The target is a bacterial Hsp20/alpha crystallin family protein.

Target sequence: MHPETIAEIEREIARLRRRHAALMREWPDARELVARWAAEATGLCWFVPLEDVVESDIDVEITSEVLVVRAERTWPEPAVLVGILPVPRGFDPEHAVIRFTRETLEVRVRRIHPGTT

Starting nanobody, numbered sequentially rather than by an antibody scheme: QVQLVESGGGLVQTGDSLRLSCAASGRTFSNTNMGWFRQAPGKERELVAAIHRSGSTTYYADFAKGRFTISRDNAKNMLYLRMSSLKPEDTAVYYCAASEGVTLGFGIRKYDYWGQGTQVTVSS

The two are predicted to dock like this:
Amino acid sequence: MHPETIAEIEREIARLRRRHAALMREWPDARELVARWAAEATGLCWFVPLEDVVESDIDVEITSEVLVVRAERTWPEPAVLVGILPVPRGFDPEHAVIRFTRETLEVRVRRIHPGTT
Amino acid sequence: QVQLVESGGGLVQTGDSLRLSCAASGRTFSNTNMGWFRQAPGKERELVAAIHRSGSTTYYADFAKGRFTISRDNAKNMLYLRMSSLKPEDTAVYYCAASEGVTLGFGIRKYDYWGQGTQVTVSS
């Protein structure tokens, strides 16, 4: 029920990126992760490549408007990796399913469906 | 400070279901992220599933997807792991864990409090 929402999602992601741009200062030596997203019928899915990252070195912080993915990589080159994943209005960041397969972290954030009256 | 006590382990057959429970003491249960870990003899302790303090965001290890369900009841200070389609490979001591941090972590070093463990044995 959001056919024109691709453009709206893009605008909201851009807005949230600007609103939360200062978060990266909490990790001044980190490499910023590049993530892509897709809109699905049930939600918004973020795809975060985490090549050479061990599952146990990943964590996710959940806030009202963004998810913060952090990973530590020790080989082949040590790095701290941080990704800020916007969660636009219409999606619930506290209702997500997270998977890590084939060196990609997938974060599926559920659509909010306000009650129909 | 959180104290955690697991229960519900036992001997079951391949294909059975089992529900593990973890009773947490302390008023801070609703403010902690929690997880289930397991350790088979001779193997490292590994994450089974993790759940955000809200109860709505979850993570599952690959071997657990589709078979195991983590859930929590903040009113009762309980964490659960429902396991179905059990296999001999699931035989392990299962541990409940809780974190003081705000992040949902996937490794043992992200968790500050641990239960004593409950044994699950799956016979063929």

All structures and binding changes described here are computational predictions, not experimental observations.

What happens with F106L, given that the binder's Phe106, in CDR3, rests against the target's Glu55, Ile58 and Ile98? The variant is a poorer predicted binder than the start. Leucine keeps the backbone hydrogen bond to Ile58 but no longer reaches Ile98. Here that loss may outweigh a new backbone bond between binder Tyr60 and Ile98.

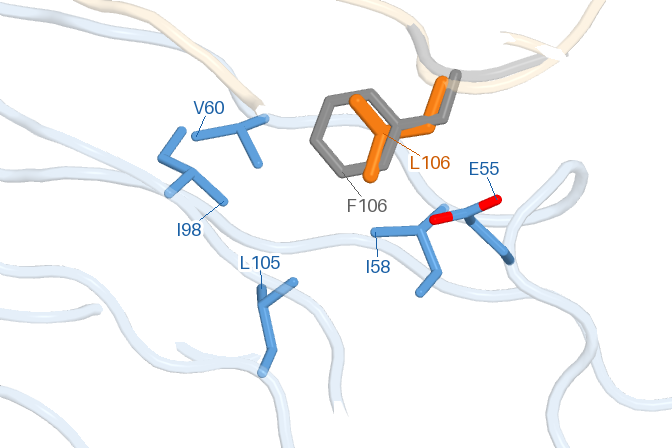
F106L is shown with the old side chain gray, the new one orange, and target residues including Glu55, Ile58 and Ile98 blue. Throughout, dashed lines are the polar contacts of just the one model drawn; the discussion ignores those that don't recur across predictions.

How do H52L and T57I fare in CDR2, where both original residues touch target Ile62 and Thr57 hydrogen-bonds to the target backbone from Glu94 to Ala96? Together they are predicted to be severely damaging, and no reliable binding arrangement emerges. Losing threonine's hydroxyl is a plausible cause, though the two replacements cannot be separated.

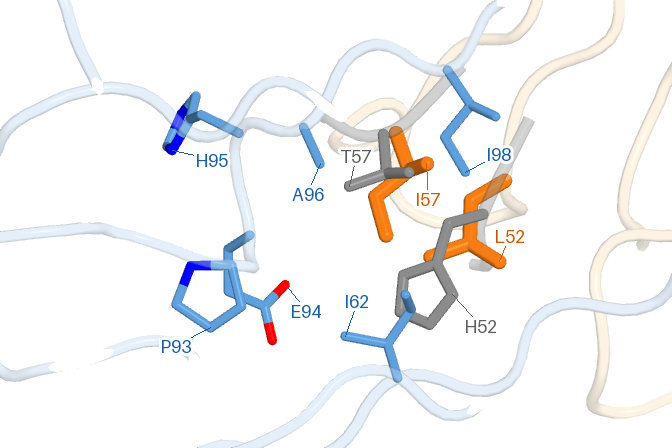
H52L and T57I appear near target Ile62, Glu94, His95 and Ala96.

What about T57R alone, replacing a threonine that also nestles against target Ile62, Ala96 and Ile98? This is a far poorer predicted binder, with no dependable placement on the target. Arginine is probably too long for a site that suits a small hydrogen-bonding residue.

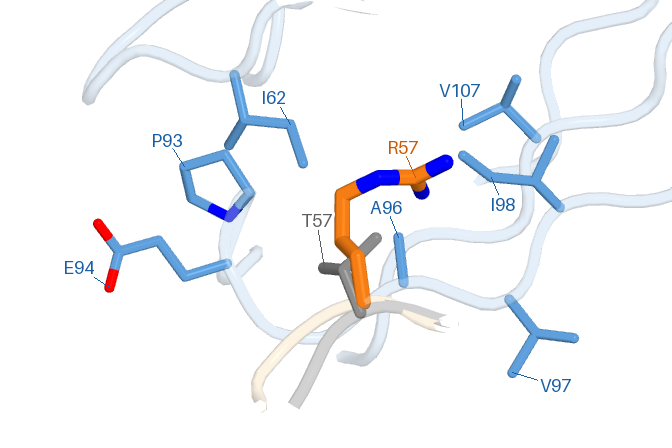
T57R is laid onto the earlier design's pose, beside target Ile62, Glu94, Ala96 and Ile98.

CDR3's Gly107 only grazes target Ser56, so what does G107K do? The replacement is predicted to be highly damaging. The complex is too uncertain for contacts to explain why, but the loop may need glycine's small size or backbone freedom.

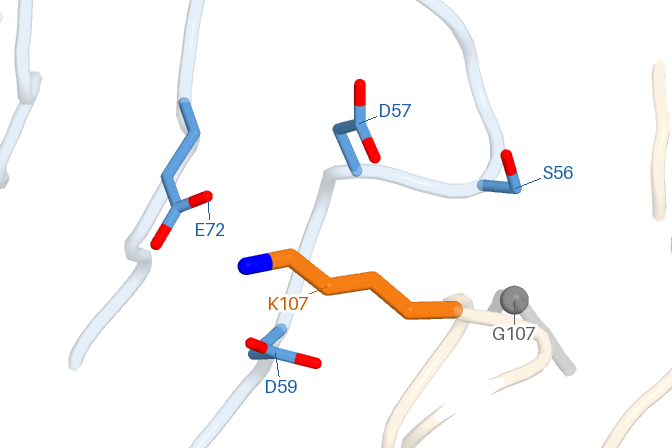
G107K is drawn with target Ser56, Asp57, Asp59 and Glu72.

What follows from T58V in CDR2, where Thr58 forms backbone hydrogen bonds with target Ala96 and Ile98? The variant is a better predicted binder and becomes the current lead. Valine keeps both bonds and adds contact with target Val97. Binder Tyr60 gains a backbone bond to Ile98, while binder Val102 leaves target Glu61. Being nonpolar and strand-favoring, valine likely suits pairing with this target strand.

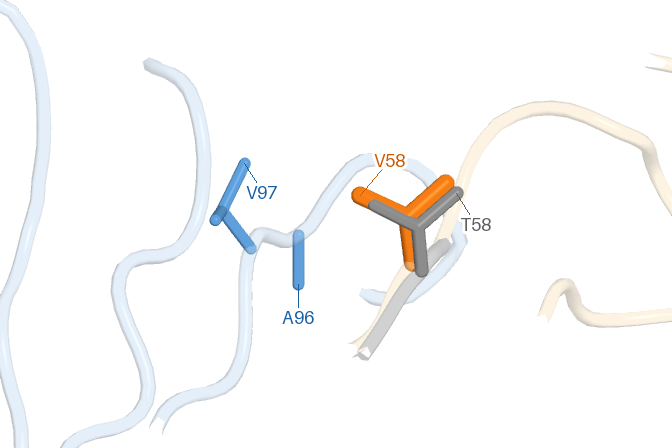
T58V sits beside target Ala96 and Val97.

Binder Ser56 touches target His95, and binder Gly105 brushes target Ile58 and Asp59, so how do S56G and G105Y turn out? The pair is predicted to be advantageous and is carried forward. Gly56 makes a backbone bond to target Ala96, and Tyr105 lies against Asp59. Among other shifts, binder Thr103 gains a hydrogen bond to target Arg70, and binder Lys110 loses its salt bridge to Asp59. Glycine's flexibility, tyrosine's broad surface or both could be responsible.

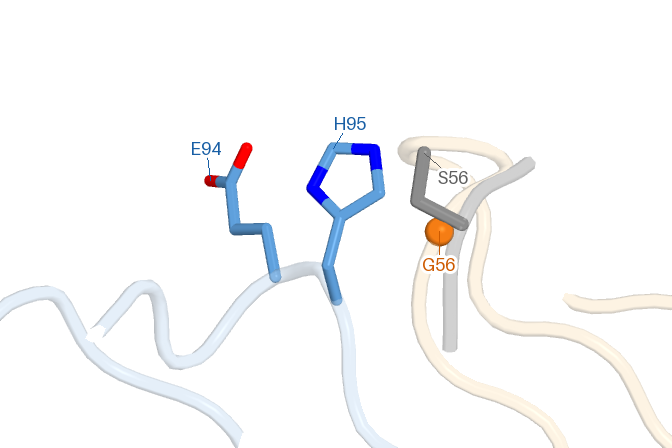
S56G is shown with target Glu94 and His95.

What is the effect of L104F, at a CDR3 leucine whose backbone bonds to target Val60? It gives a much poorer predicted binder than the current lead. Phenylalanine keeps that bond and reaches target Ile98, but the binder loses contacts elsewhere with target Glu61, Arg70 and Glu94. The larger ring may push its surroundings out of position.

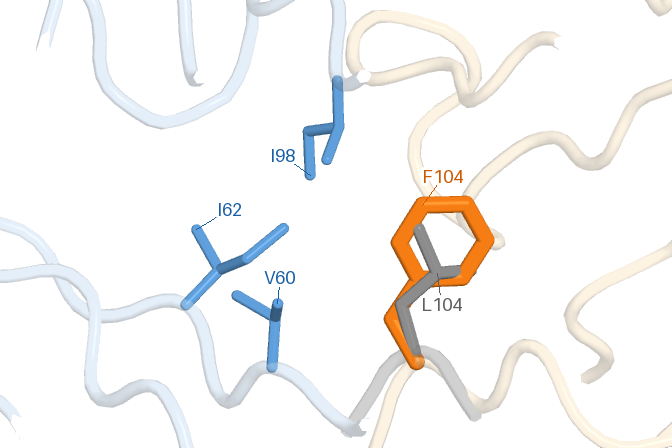
L104F appears among target Val60, Ile62 and Ile98.

How does T103A play out, when CDR3's Thr103 touches target Asp59 and hydrogen-bonds to Arg70? The result is a better predicted binder, which takes over as the current lead. Alanine gives up the Arg70 bond and fits against target Asp59 and Glu61, while binder Thr57 loses touch with target Ile98. A smaller side chain may sit more comfortably against this strand.

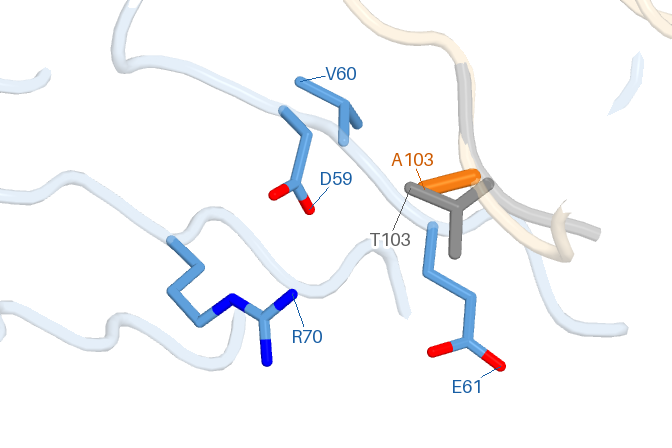
T103A is drawn with target Asp59, Glu61 and Arg70.

What does F106L do now that binder Phe106 contacts target Glu55, Ile58, Val60, Ile98 and Leu105? This time it is predicted to be tolerated, and the current lead stays. Leucine retains only Glu55 and Ile58, including the backbone bond. The contacts do not explain why the earlier penalty disappears.

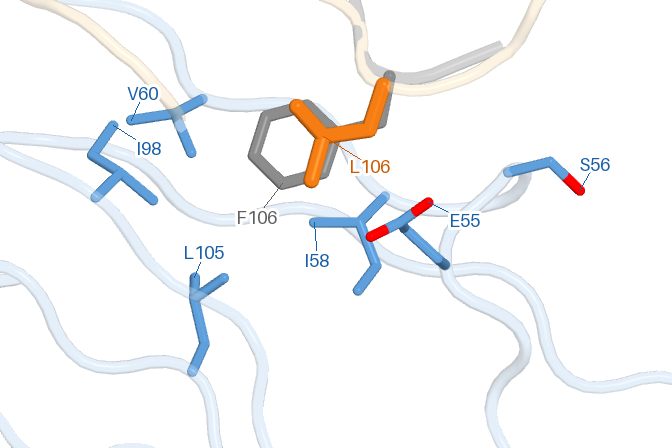
F106L is shown amid target Glu55, Ile58, Val60, Ile98 and Leu105.

What comes of R109H with K110R in CDR3, where Arg109 skims target Asp57 and Lys110 now has no stable partner? Predicted binding is about the same, so neither is kept. Although binder Gly107 gains a backbone bond to target Ser56, neither new residue engages the target steadily, which probably limits their influence.

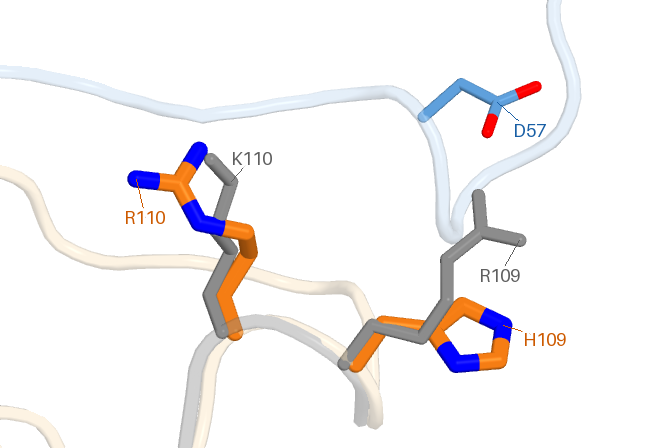
R109H and K110R appear with target Asp57.

How do G56S and Y105K compare with the current lead, whose Gly56 bonds to target Ala96 and whose Tyr105 rests on target Asp59? They are predicted to be strongly damaging. Serine trades the Ala96 bond for contact with target His95, lysine hardly meets the target, and binder Phe106 loses its backbone bond to target Ile58. Either replacement could contribute, and lysine forms no salt bridge despite the nearby aspartate.

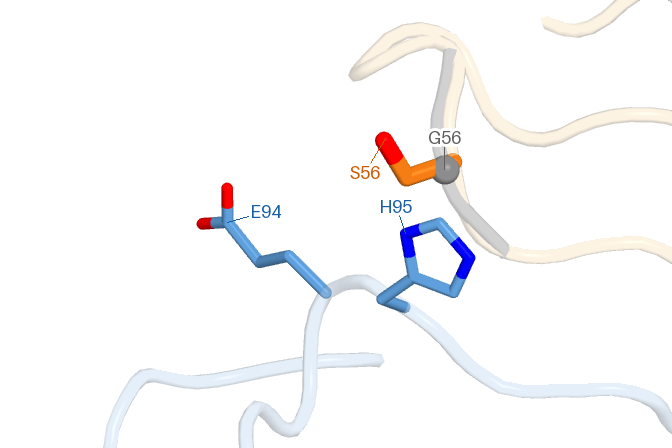
G56S sits next to target Glu94 and His95.

What if G56M and L104D replace the binder residues whose backbones bond to target Ala96 and Val60, respectively? The variant is a far poorer predicted binder and cannot be placed with confidence. A negative charge beside the target's nonpolar Val60, Ile62 and Ile98 is likely costly, though methionine may share the blame.

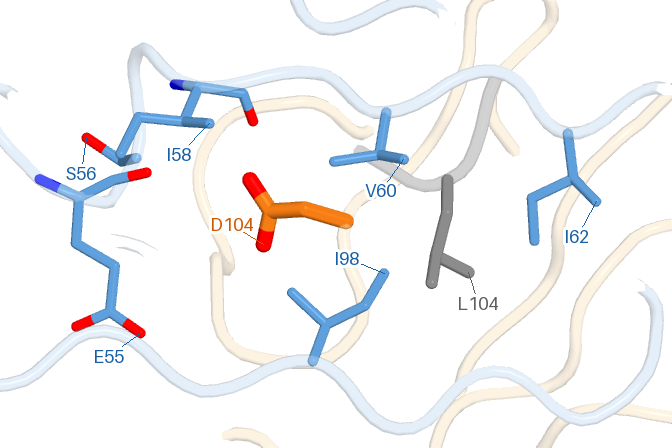
L104D is drawn with target residues including Ile58, Val60, Ile62 and Ile98.

What does G56Q do by itself to that CDR2 glycine bonded to target Ala96? It is predicted to be damaging. Glutamine keeps the bond and adds both packing and a hydrogen bond with target His95, so the contacts do not account for the decline. The loop may prefer a backbone shape that glycine adopts more easily.

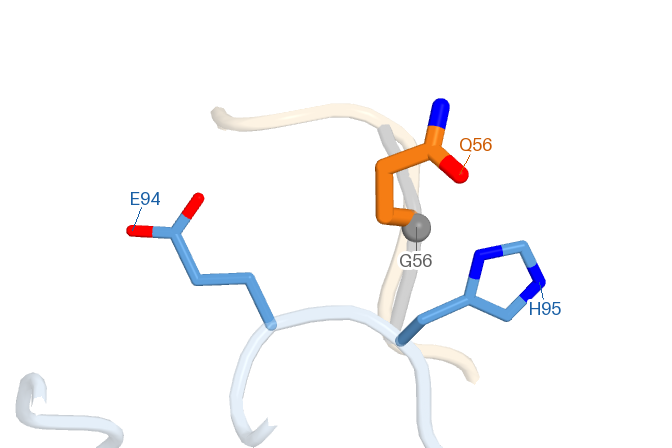
G56Q appears beside target Glu94 and His95.

CDR3's Val102 leans on target Glu61, so how does V102P fare? It is predicted to be tolerated, leaving the current lead in place. Proline makes the same contact, suggesting that either compact nonpolar residue can serve.

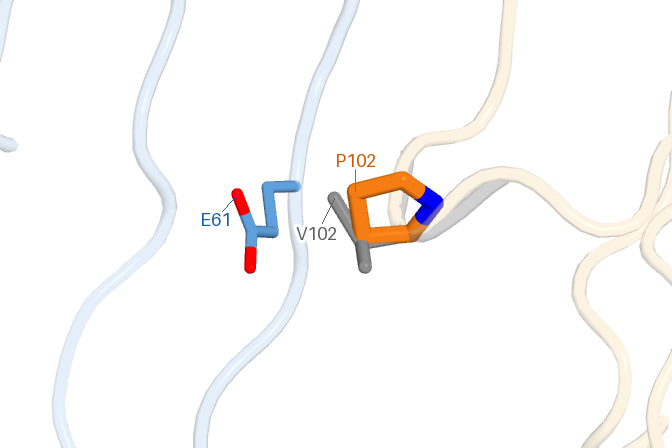
V102P is shown with target Glu61.

What about R109K, at the binder arginine that only brushes target Asp57? Predicted binding is essentially unchanged, and arginine stays. Lysine preserves the charge but finds no lasting contact, consistent with a peripheral position.

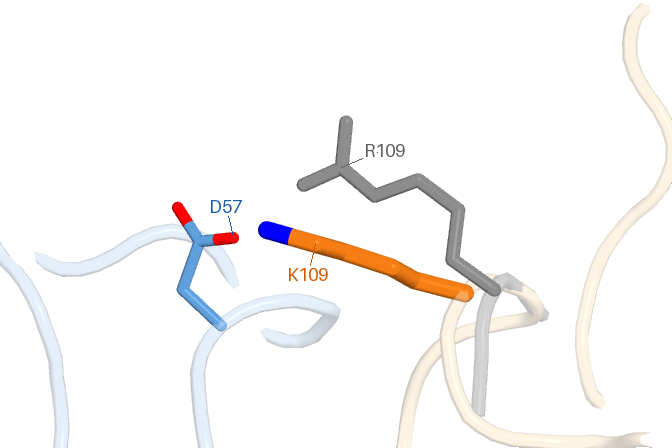
R109K is drawn with target Asp57.

With Ala103 now next door, what does L104F do to the binder leucine bonded to target Val60? Again it makes a much poorer predicted binder. The ring reaches target Ile98, but binder Phe106 loses target Glu55 and Leu105, and binder Val102 loses target Glu61. Crowding would fit the result in both backgrounds.

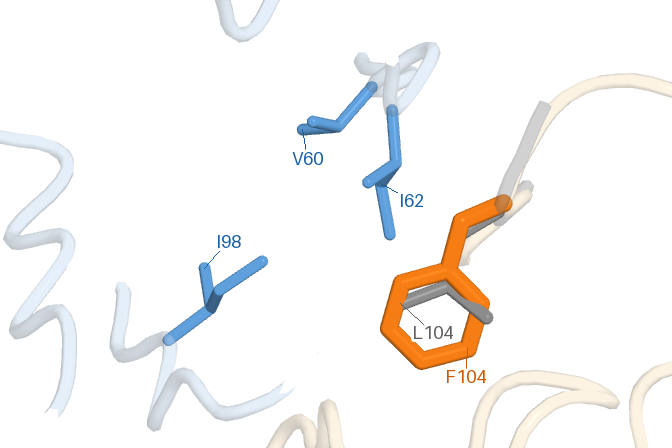
L104F sits by target Val60, Ile62 and Ile98.

How does F106I turn out, given binder Phe106's broad packing and its backbone bond to target Ile58? This replacement is predicted to be very damaging. Isoleucine touches target Glu55 and Ile58, as leucine does, but loses the backbone bond. Its branch close to the main chain may distort the pairing.

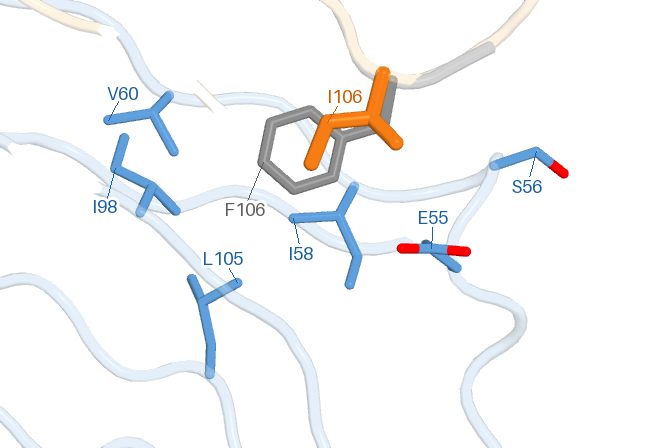
F106I appears with target Glu55, Ile58, Val60, Ile98 and Leu105.

What results from Y59L in CDR2, where Tyr59 hydrogen-bonds to target Glu55 and lies against Ile98, Arg99 and Phe100? It is predicted to be tolerated but is not adopted. Leucine keeps only Ile98, and binder Gly56 loses its backbone bond. New contacts from binder Asp62, Leu104 and Phe106 to target Thr101, Ile62 and Phe100, respectively, may compensate.

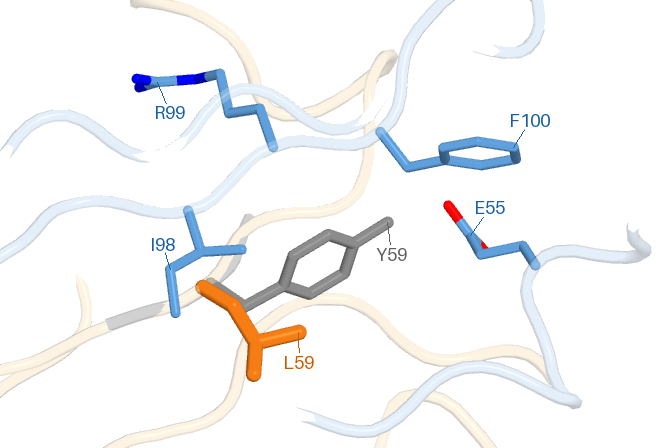
Y59L is shown with target Glu55, Ile98, Arg99 and Phe100.

The best design overall carries S56G, T58V, T103A and G105Y. It is a far better predicted binder than the start, with a confidently modelled interface.

Final sequence: QVQLVESGGGLVQTGDSLRLSCAASGRTFSNTNMGWFRQAPGKERELVAAIHRSGGTVYYADFAKGRFTISRDNAKNMLYLRMSSLKPEDTAVYYCAASEGVALYFGIRKYDYWGQGTQVTVSS

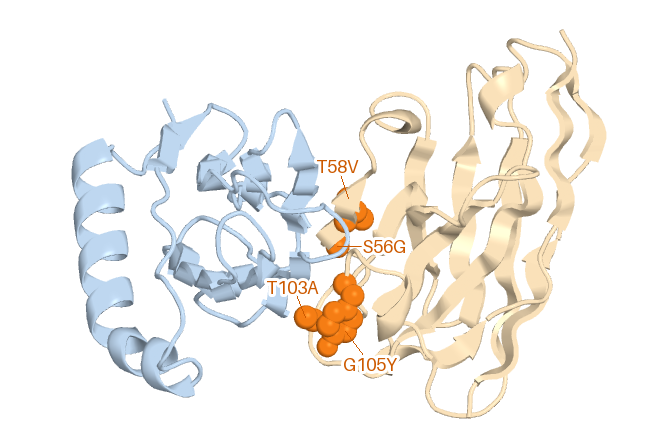
The whole final complex shows the target in pale blue, the binder in pale orange and the side chains changed from the start as orange spheres.

The predictions favor a binder that makes backbone hydrogen bonds to two target strands: CDR2 and Tyr60 along target Glu94 to Ile98, and CDR3 along target Ile58 to Val60. In CDR2 they favor flexible glycine at 56, small hydroxyl-bearing threonine at 57 and nonpolar valine at 58. In CDR3 they favor small alanine at 103, leucine at 104, phenylalanine at 106 and glycine at 107, along with Tyr105, whose contribution is never isolated. Binder positions 59, 102, 109 and 110 accept the replacements tried without gain. The predictions argue against glutamine at 56, long charged residues at 57 or 107, an aromatic ring or probably a charge at 104, and isoleucine at 106. Overall, they favor side chains that leave the backbone pairing undisturbed over those that simply add contacts.